The target is a DUF86 domain-containing protein from the Terrabacteria group.

Target sequence: MRRRRYTLFLRDILEAIGRIERFVGDRDFQAFAGDELLMSAVIRQLEIIGEAAKNLPEEVKGRHSQIPWSLMARMRDRLAHGYWTVDPEILWGVIQEELPSLKPRLAEILWWEEQREGNGP

Starting minibinder sequence: QNPHFQMMLLILPNYAKLKSPEEWEEVIKEQEEDLEEAKKNPFISKKVIEAMEKRLKEAKEEFEKFKQ

The predicted pose of the binder on its target:
């Protein structure tokens, strides 16, 4: 897939990560875990991330297999079902450690994919 | 530990919402599938695998309690 539209899903993921970072701000874990409104807002962003990852073309995901696209999509699918819930301590670790590590990799991927669209075939 | 794969542990069963043996079996099957996928991935740490195994064992123990 070489259409510019799919790069919008990469932008959606990056924007959702940025929103999570802004929502959490300088809070520590106790402040984060005790704030139901904040928790709901963060979980919504995770759903957006997973849906965007699910919508990426398989060819794009195959070019960047170092990113856990299937894990992100599975996360969204489970958050849509009432049989599953979120572990706040693990969520905190994802926010503090994994999302910051993913962000620069996703930004580089976005840059490469936009160059491919600009250069065609 | 690879931060990208701690996400495997993010979502866990909501036992209070599982009302039938079929719902329990579905959730346990999904956890089993997650564990098998994780074992095939060389970038997932042993600690994450062990935590997933522990969660699966706990889910099966809770299902036995539910059936009683």

All structures and binding outcomes here are computational estimates, and none has been measured.

## Variant 1: E26->P

Would E26->P hurt how the binder sticks to the target?

Result: No, it is predicted to have no real effect. Binder E26, in helix 2, only grazes target Y83, and proline gives up that touch. Proline can strain a helix, but no cost shows here. The template, meaning the best design so far and the basis of each variant, remains the starting sequence.

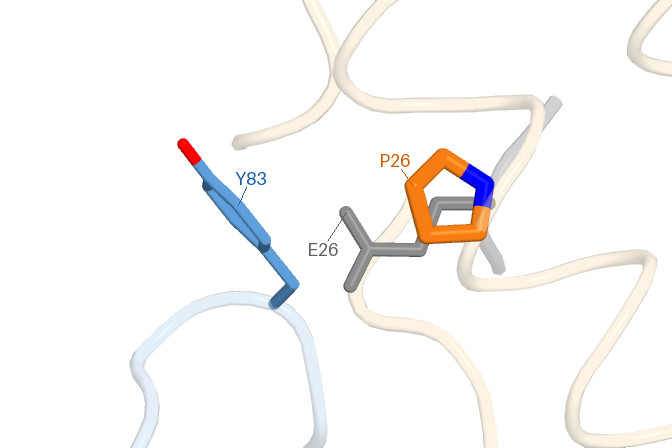
E26->P beside target Y83, with the old side chain gray, the new one orange and target residues blue. Dashes in these pictures mark polar contacts in a single prediction; the text counts only contacts that most of the models share.

## Variant 2: L12->Y, V27->F, D34->E

How does the variant with L12->Y, V27->F and D34->E stack up against the template?

Result: Far behind it in predicted binding. In the template, binder L12 pairs its strand backbone with target T85, while in helix 2, V27 rests against target Y83 and W84, and D34 forms salt bridges with target R74 and R78. The variant cannot be placed reliably on the target. Larger side chains may crowd this face, but no single substitution can be blamed.

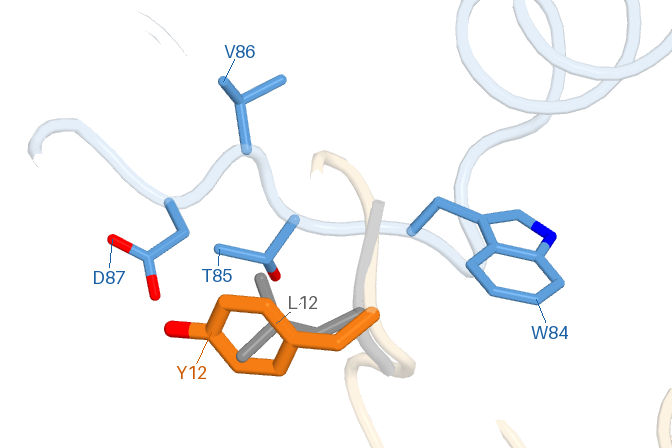
L12->Y with target W84, T85, V86 and D87.

## Variant 3: E26->I

In which direction does E26->I push binding?

Result: Nowhere; predicted binding stays put. Isoleucine loses the glancing contact with target Y83, so a hydrophobic side chain finds no use here. Elsewhere, binder M7 picks up target L71 without shifting the outcome.

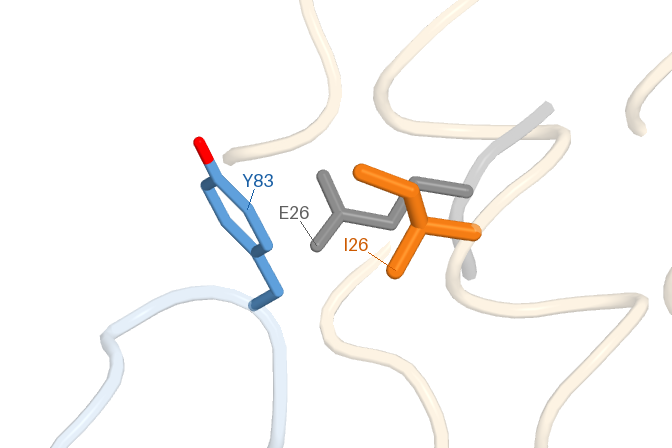
E26->I near target Y83.

## Variant 4: H4->R, L10->F, E23->R

Should I expect H4->R, L10->F and E23->R to leave binding intact, or change it?

Result: They should leave it intact. At binder position 10, in helix 1, phenylalanine keeps leucine's contacts with target V86, I90 and L91 and its backbone bond to D87, and also reaches L46 and M75. R23, in helix 2, hydrogen-bonds to target Y83 as glutamate does. In the opening loop, however, R4 gives up histidine's packing against target P68 and L102, and binder L12 and K17 lose contacts too. Gains and losses may cancel, and the template stays.

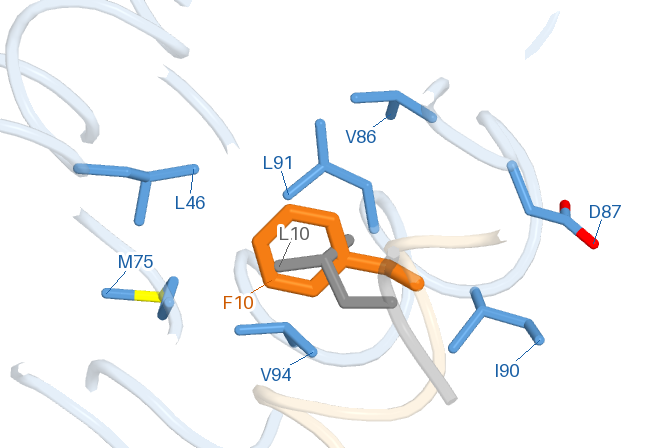
L10->F among target L46, M75, V86, D87, I90, L91 and V94.

## Variant 5: E26->K

Would E26->K weaken the binder's hold on the target?

Result: No, probably not to any real degree. Lysine reverses the charge and drops the faint contact with target Y83. The unchanged prediction suggests that the target is indifferent to charge at this position.

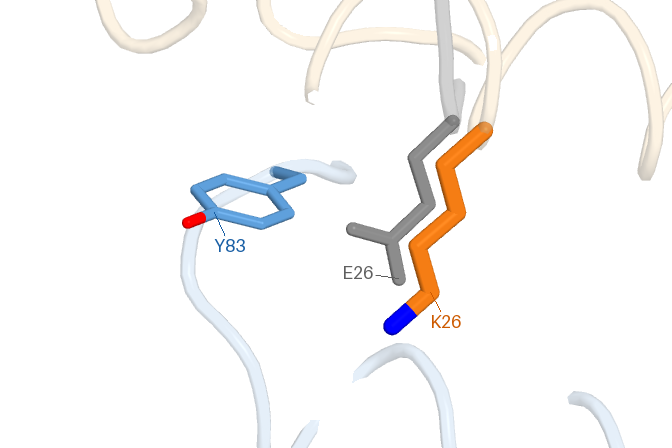
E26->K near target Y83.

## Variant 6: L10->I, L18->V, R55->V

How does the variant with L10->I, L18->V and R55->V compare with the template?

Result: It falls far behind in predicted binding. Binder I10 keeps the backbone bond to target D87 but trades target I90 for V94. The shorter V18, in a binder loop, hardly reaches target Y83. In helix 3, V55 cannot replace arginine's salt bridge to target D87. That lost charge pair is a plausible cause, though the substitutions are not separated here.

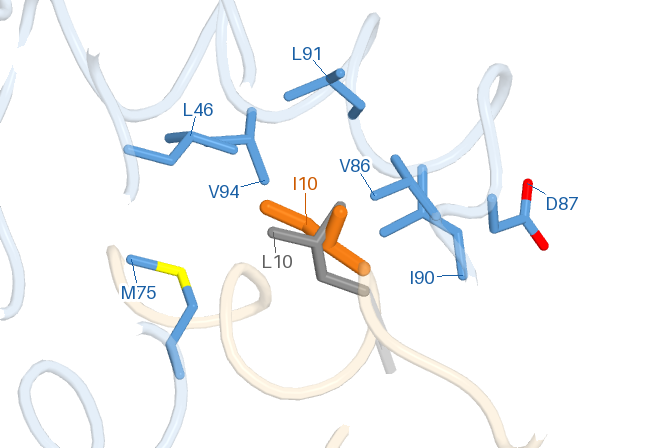
L10->I among target L46, M75, V86, D87, I90, L91 and V94.

## Variant 7: L9->M, N14->T, L18->V

Which way do L9->M, N14->T and L18->V push binding?

Result: Sharply downward, in the prediction. In the template, binder L9 leans on target I90, L18 leans on Y83, and the loop residue N14 lies along Y83, W84 and T85, with a backbone bond to Y83. No dependable bound arrangement emerges for the variant. Disturbing the loop beside target Y83 could be responsible, but that is an inference.

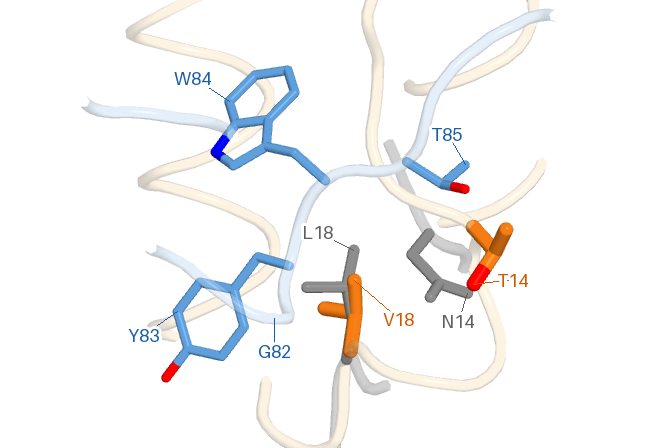
N14->T and L18->V laid onto the template's pose, with target G82, Y83, W84 and T85.

## Variant 8: E26->D

Should I expect E26->D to preserve binding, or alter it?

Result: Expect it to be preserved. Aspartate keeps the charge but is shorter and loses touch with target Y83. With proline, isoleucine and lysine also neutral, binder position 26 appears to contribute little.

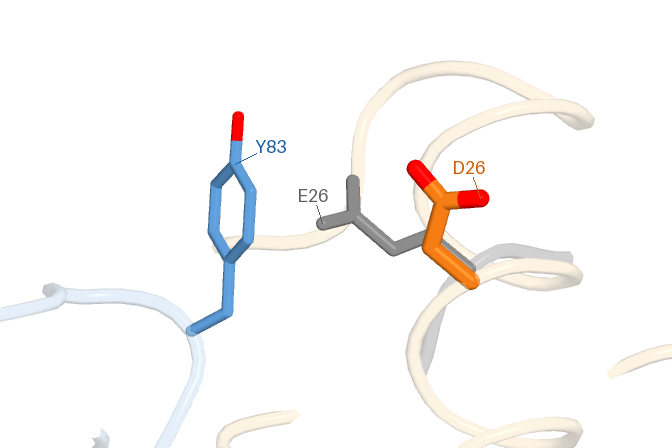
E26->D near target Y83.

## Variant 9: P3->H

Would P3->H hurt binding?

Result: No, likely no real effect. Binder P3, in the opening loop, just brushes target E98, and histidine finds no lasting partner. There seems to be little to lose at this edge of the interface.

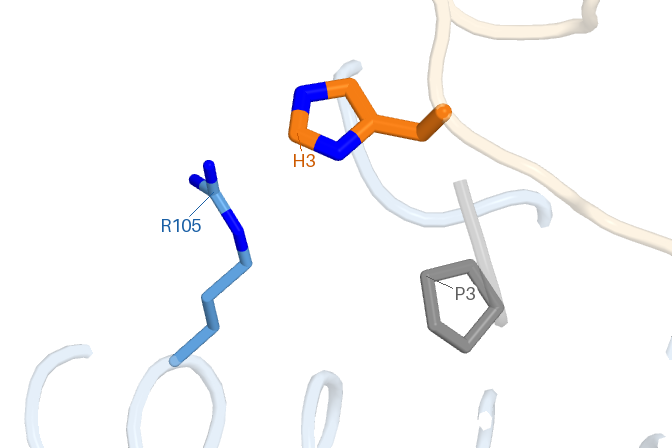
P3->H near target R105, with the old binder laid onto the new pose.

## Variant 10: L9->A

How does the L9->A variant stack up against the template?

Result: Roughly level in predicted binding. Binder L9, in helix 1, lies against target I90, which alanine scarcely reaches. This hydrophobic contact appears dispensable, perhaps because binder L10 also covers I90.

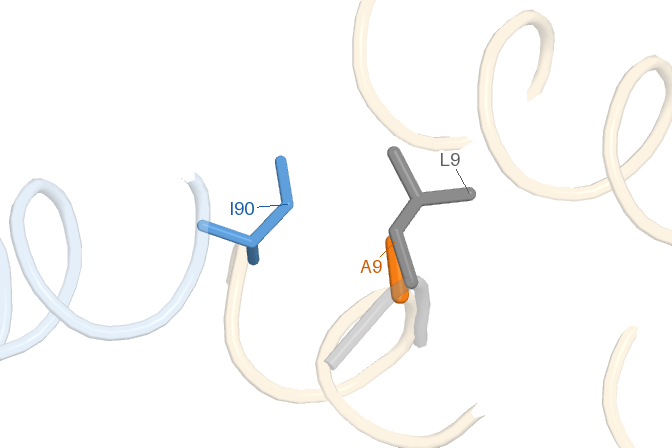
L9->A beside target I90.

## Variant 11: I11->K, N14->K, R55->N

In which direction do I11->K, N14->K and R55->N move binding?

Result: Far downward, by prediction, and the variant has no trustworthy placement on the target. In the template, binder I11 nestles from its strand against target R78, L79 and W84, so lysine would bring positive charge into a largely hydrophobic site beside an arginine. Binder N14's fit along target Y83 to T85 and R55's salt bridge to target D87 are also at stake. Any or all could explain the drop.

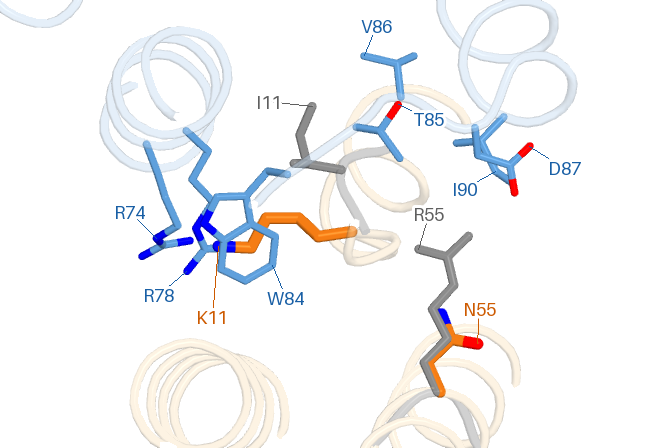
I11->K and R55->N laid onto the template's pose, with target R74, R78, W84, T85, V86, D87 and I90.

## Variant 12: N14->F

Should I expect N14->F to leave binding intact, or change it?

Result: Change it, for the worse, according to the prediction. Binder F14 retains the backbone bond to target Y83 and still touches W84 and T85, but it no longer packs against Y83. A large ring seems to fit this spot less well than a compact, polar amide.

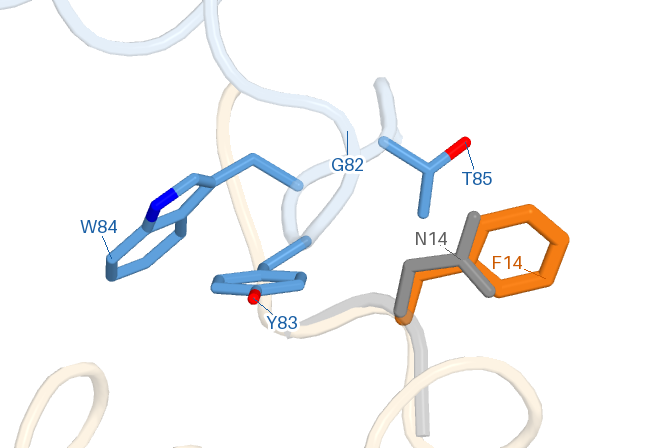
N14->F with target G82, Y83, W84 and T85.

## Variant 13: N14->G

Would N14->G hurt how the binder sticks?

Result: Yes, it is predicted to hurt. The backbone bond to target Y83 survives, but packing against Y83, W84 and T85 disappears, as does binder K17's contact with target G82. Since phenylalanine and glycine both keep that bond and both fall behind, asparagine's side chain itself seems to matter.

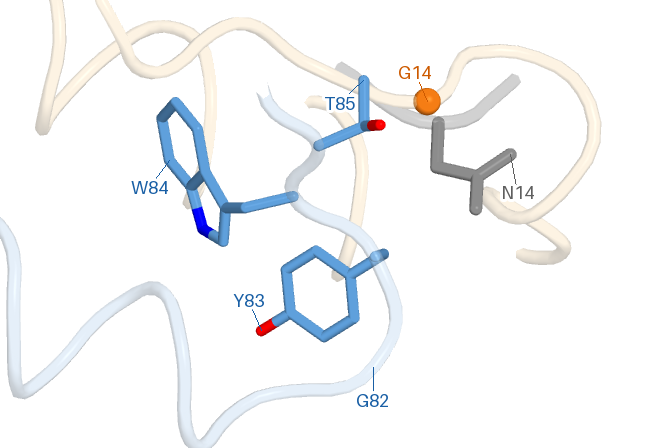
N14->G with target G82, Y83, W84 and T85.

## Variant 14: L12->K

How does the L12->K variant measure up to the template?

Result: Ahead of it in predicted binding. Binder K12 keeps the strand's backbone bond to target T85 and the contacts with T85 and D87, losing only V86. Positive charge near the acidic D87 may help, although no salt bridge appears in this model. L12->K is carried into the template.

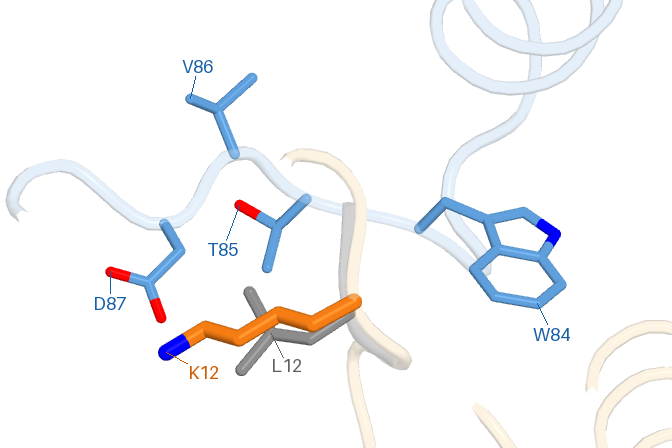
L12->K with target W84, T85, V86 and D87.

## Variant 15: R55->H

In which direction does R55->H push binding?

Result: Steeply downward, as modelled. Histidine is shorter than arginine and mostly uncharged, and it only skims target D87 and I90. Binder K12 now forms a salt bridge with D87, but that does not make up the loss, and binder Q6 loses a hydrogen bond to target E97. This lone substitution points to the importance of the R55 salt bridge.

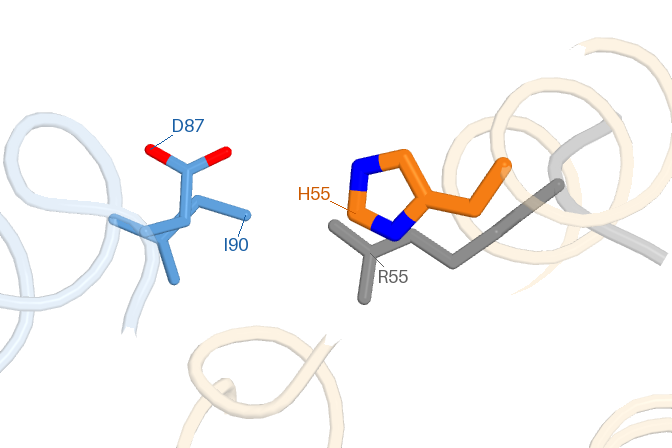
R55->H with target D87 and I90.

## Variant 16: F5->E

Should I expect F5->E to leave binding as it is, or change it?

Result: Expect a change for the better. Binder F5, in helix 1, rests on target P68 and makes a backbone bond to E98, whereas glutamate only brushes E98. Meanwhile binder H4 settles against target P68 and L102, and binder F43 leaves target Q66. Removing the ring may make room for H4, though the contacts do not clearly explain the gain. F5->E joins the template.

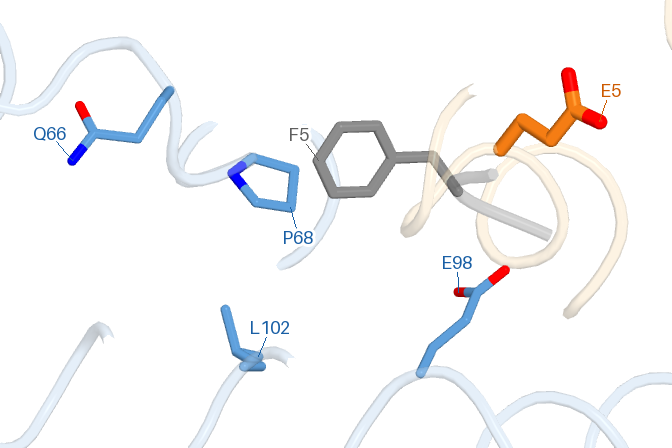
F5->E with target Q66, P68, E98 and L102.

## Variant 17: Q6->K, L18->I, Q31->M

Would Q6->K, L18->I and Q31->M hurt binding?

Result: No, they are predicted to make little difference. In helix 1, binder K6 replaces glutamine's side-chain hydrogen bonds to target E97 and E98 with a salt bridge to E97. Binder I18 largely withdraws from target Y83, while M31, in helix 2, lies against target W84 as glutamine does. A gain may be offsetting a loss. None of these is carried forward from this variant.

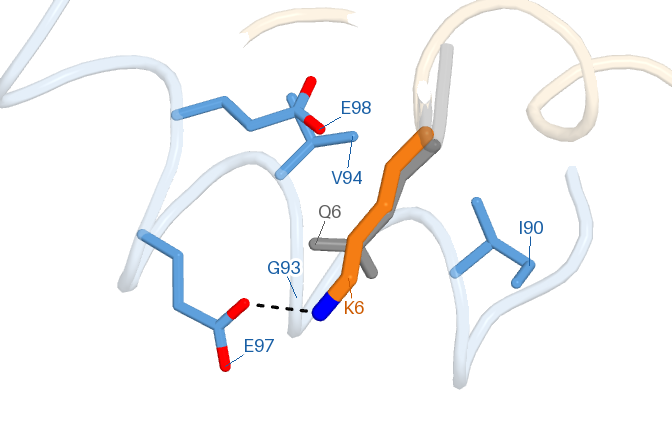
Q6->K with target I90, G93, V94, E97 and E98.

## Variant 18: Q6->K, K17->A, W24->Y

How does the variant with Q6->K, K17->A and W24->Y stack up against the template?

Result: Ahead of it in predicted binding. Binder K6 again pairs with target E97 and keeps its backbone bond to E98. In the loop, A17 only grazes target G82 and Y83, where lysine rests on G82. Position 24, in helix 2, stays clear of the target with either ring. The salt bridge is an appealing explanation, but it also forms in the neutral variant 17, so the credit belongs to the combination. All three enter the template.

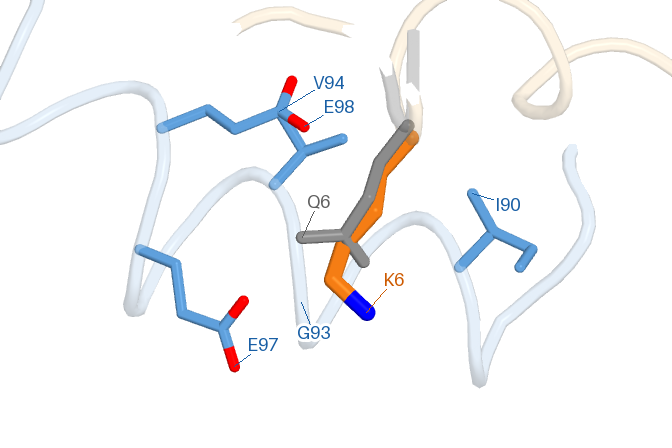
Q6->K with target I90, G93, V94, E97 and E98.

## Variant 19: R55->I

Which way does R55->I push binding?

Result: Downward, in the prediction. Isoleucine loses the salt bridge to target D87 and finds nothing in its place. As with histidine, binder K12 pairs with D87 without restoring predicted binding, which suggests that the link from helix 3 has value of its own. R55 stays.

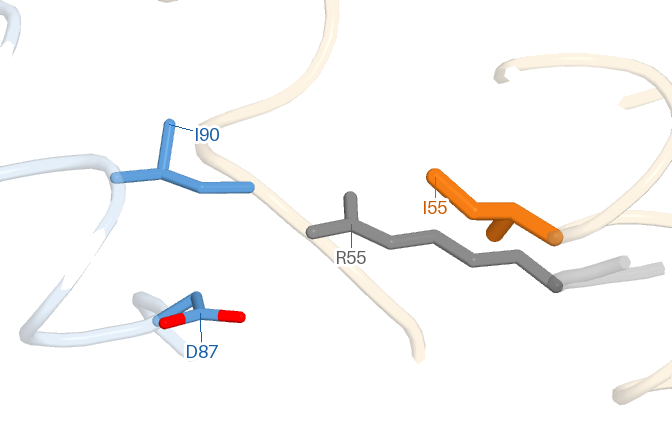
R55->I with target D87 and I90.

## What this target wants

The best design carries F5->E, Q6->K, L12->K, K17->A and W24->Y. It is predicted to bind far better than the start, with a confidently modelled interface.

Final sequence: QNPHEKMMLLIKPNYAALKSPEEYEEVIKEQEEDLEEAKKNPFISKKVIEAMEKRLKEAKEEFEKFKQ

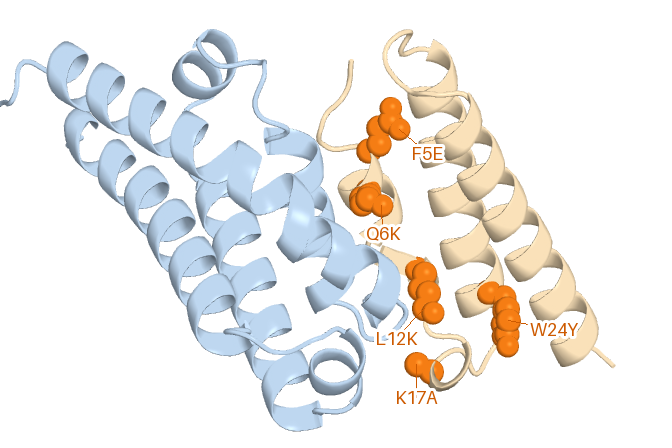
The final complex, with the target pale blue, the binder pale orange and side chains that differ from the start as orange spheres.

The predictions favor a binder whose residues 10 to 14 run along target Y83 to D87, held by backbone hydrogen bonds. The favored design keeps hydrophobic side chains at binder position 10, facing target V86, I90 and L91, and position 11, facing M75, L79 and W84, though neither is tested alone. Lysine is preferred to leucine at 12, and asparagine to phenylalanine or glycine at 14.

Around this core, the predictions favor complementary charges, most clearly binder R55 against target D87. Binder K6 meets target E97, and binder E30, D34 and E37 meet target R74 and R78, although their separate contributions are unknown. Glutamate is preferred to phenylalanine at binder position 5, while positions 3, 9 and 26 tolerate the single substitutions tried.

Above all, the predictions argue against replacing R55 or N14, since every variant that does so falls behind. They also discourage enlarging binder positions 12, 27 and 34 together.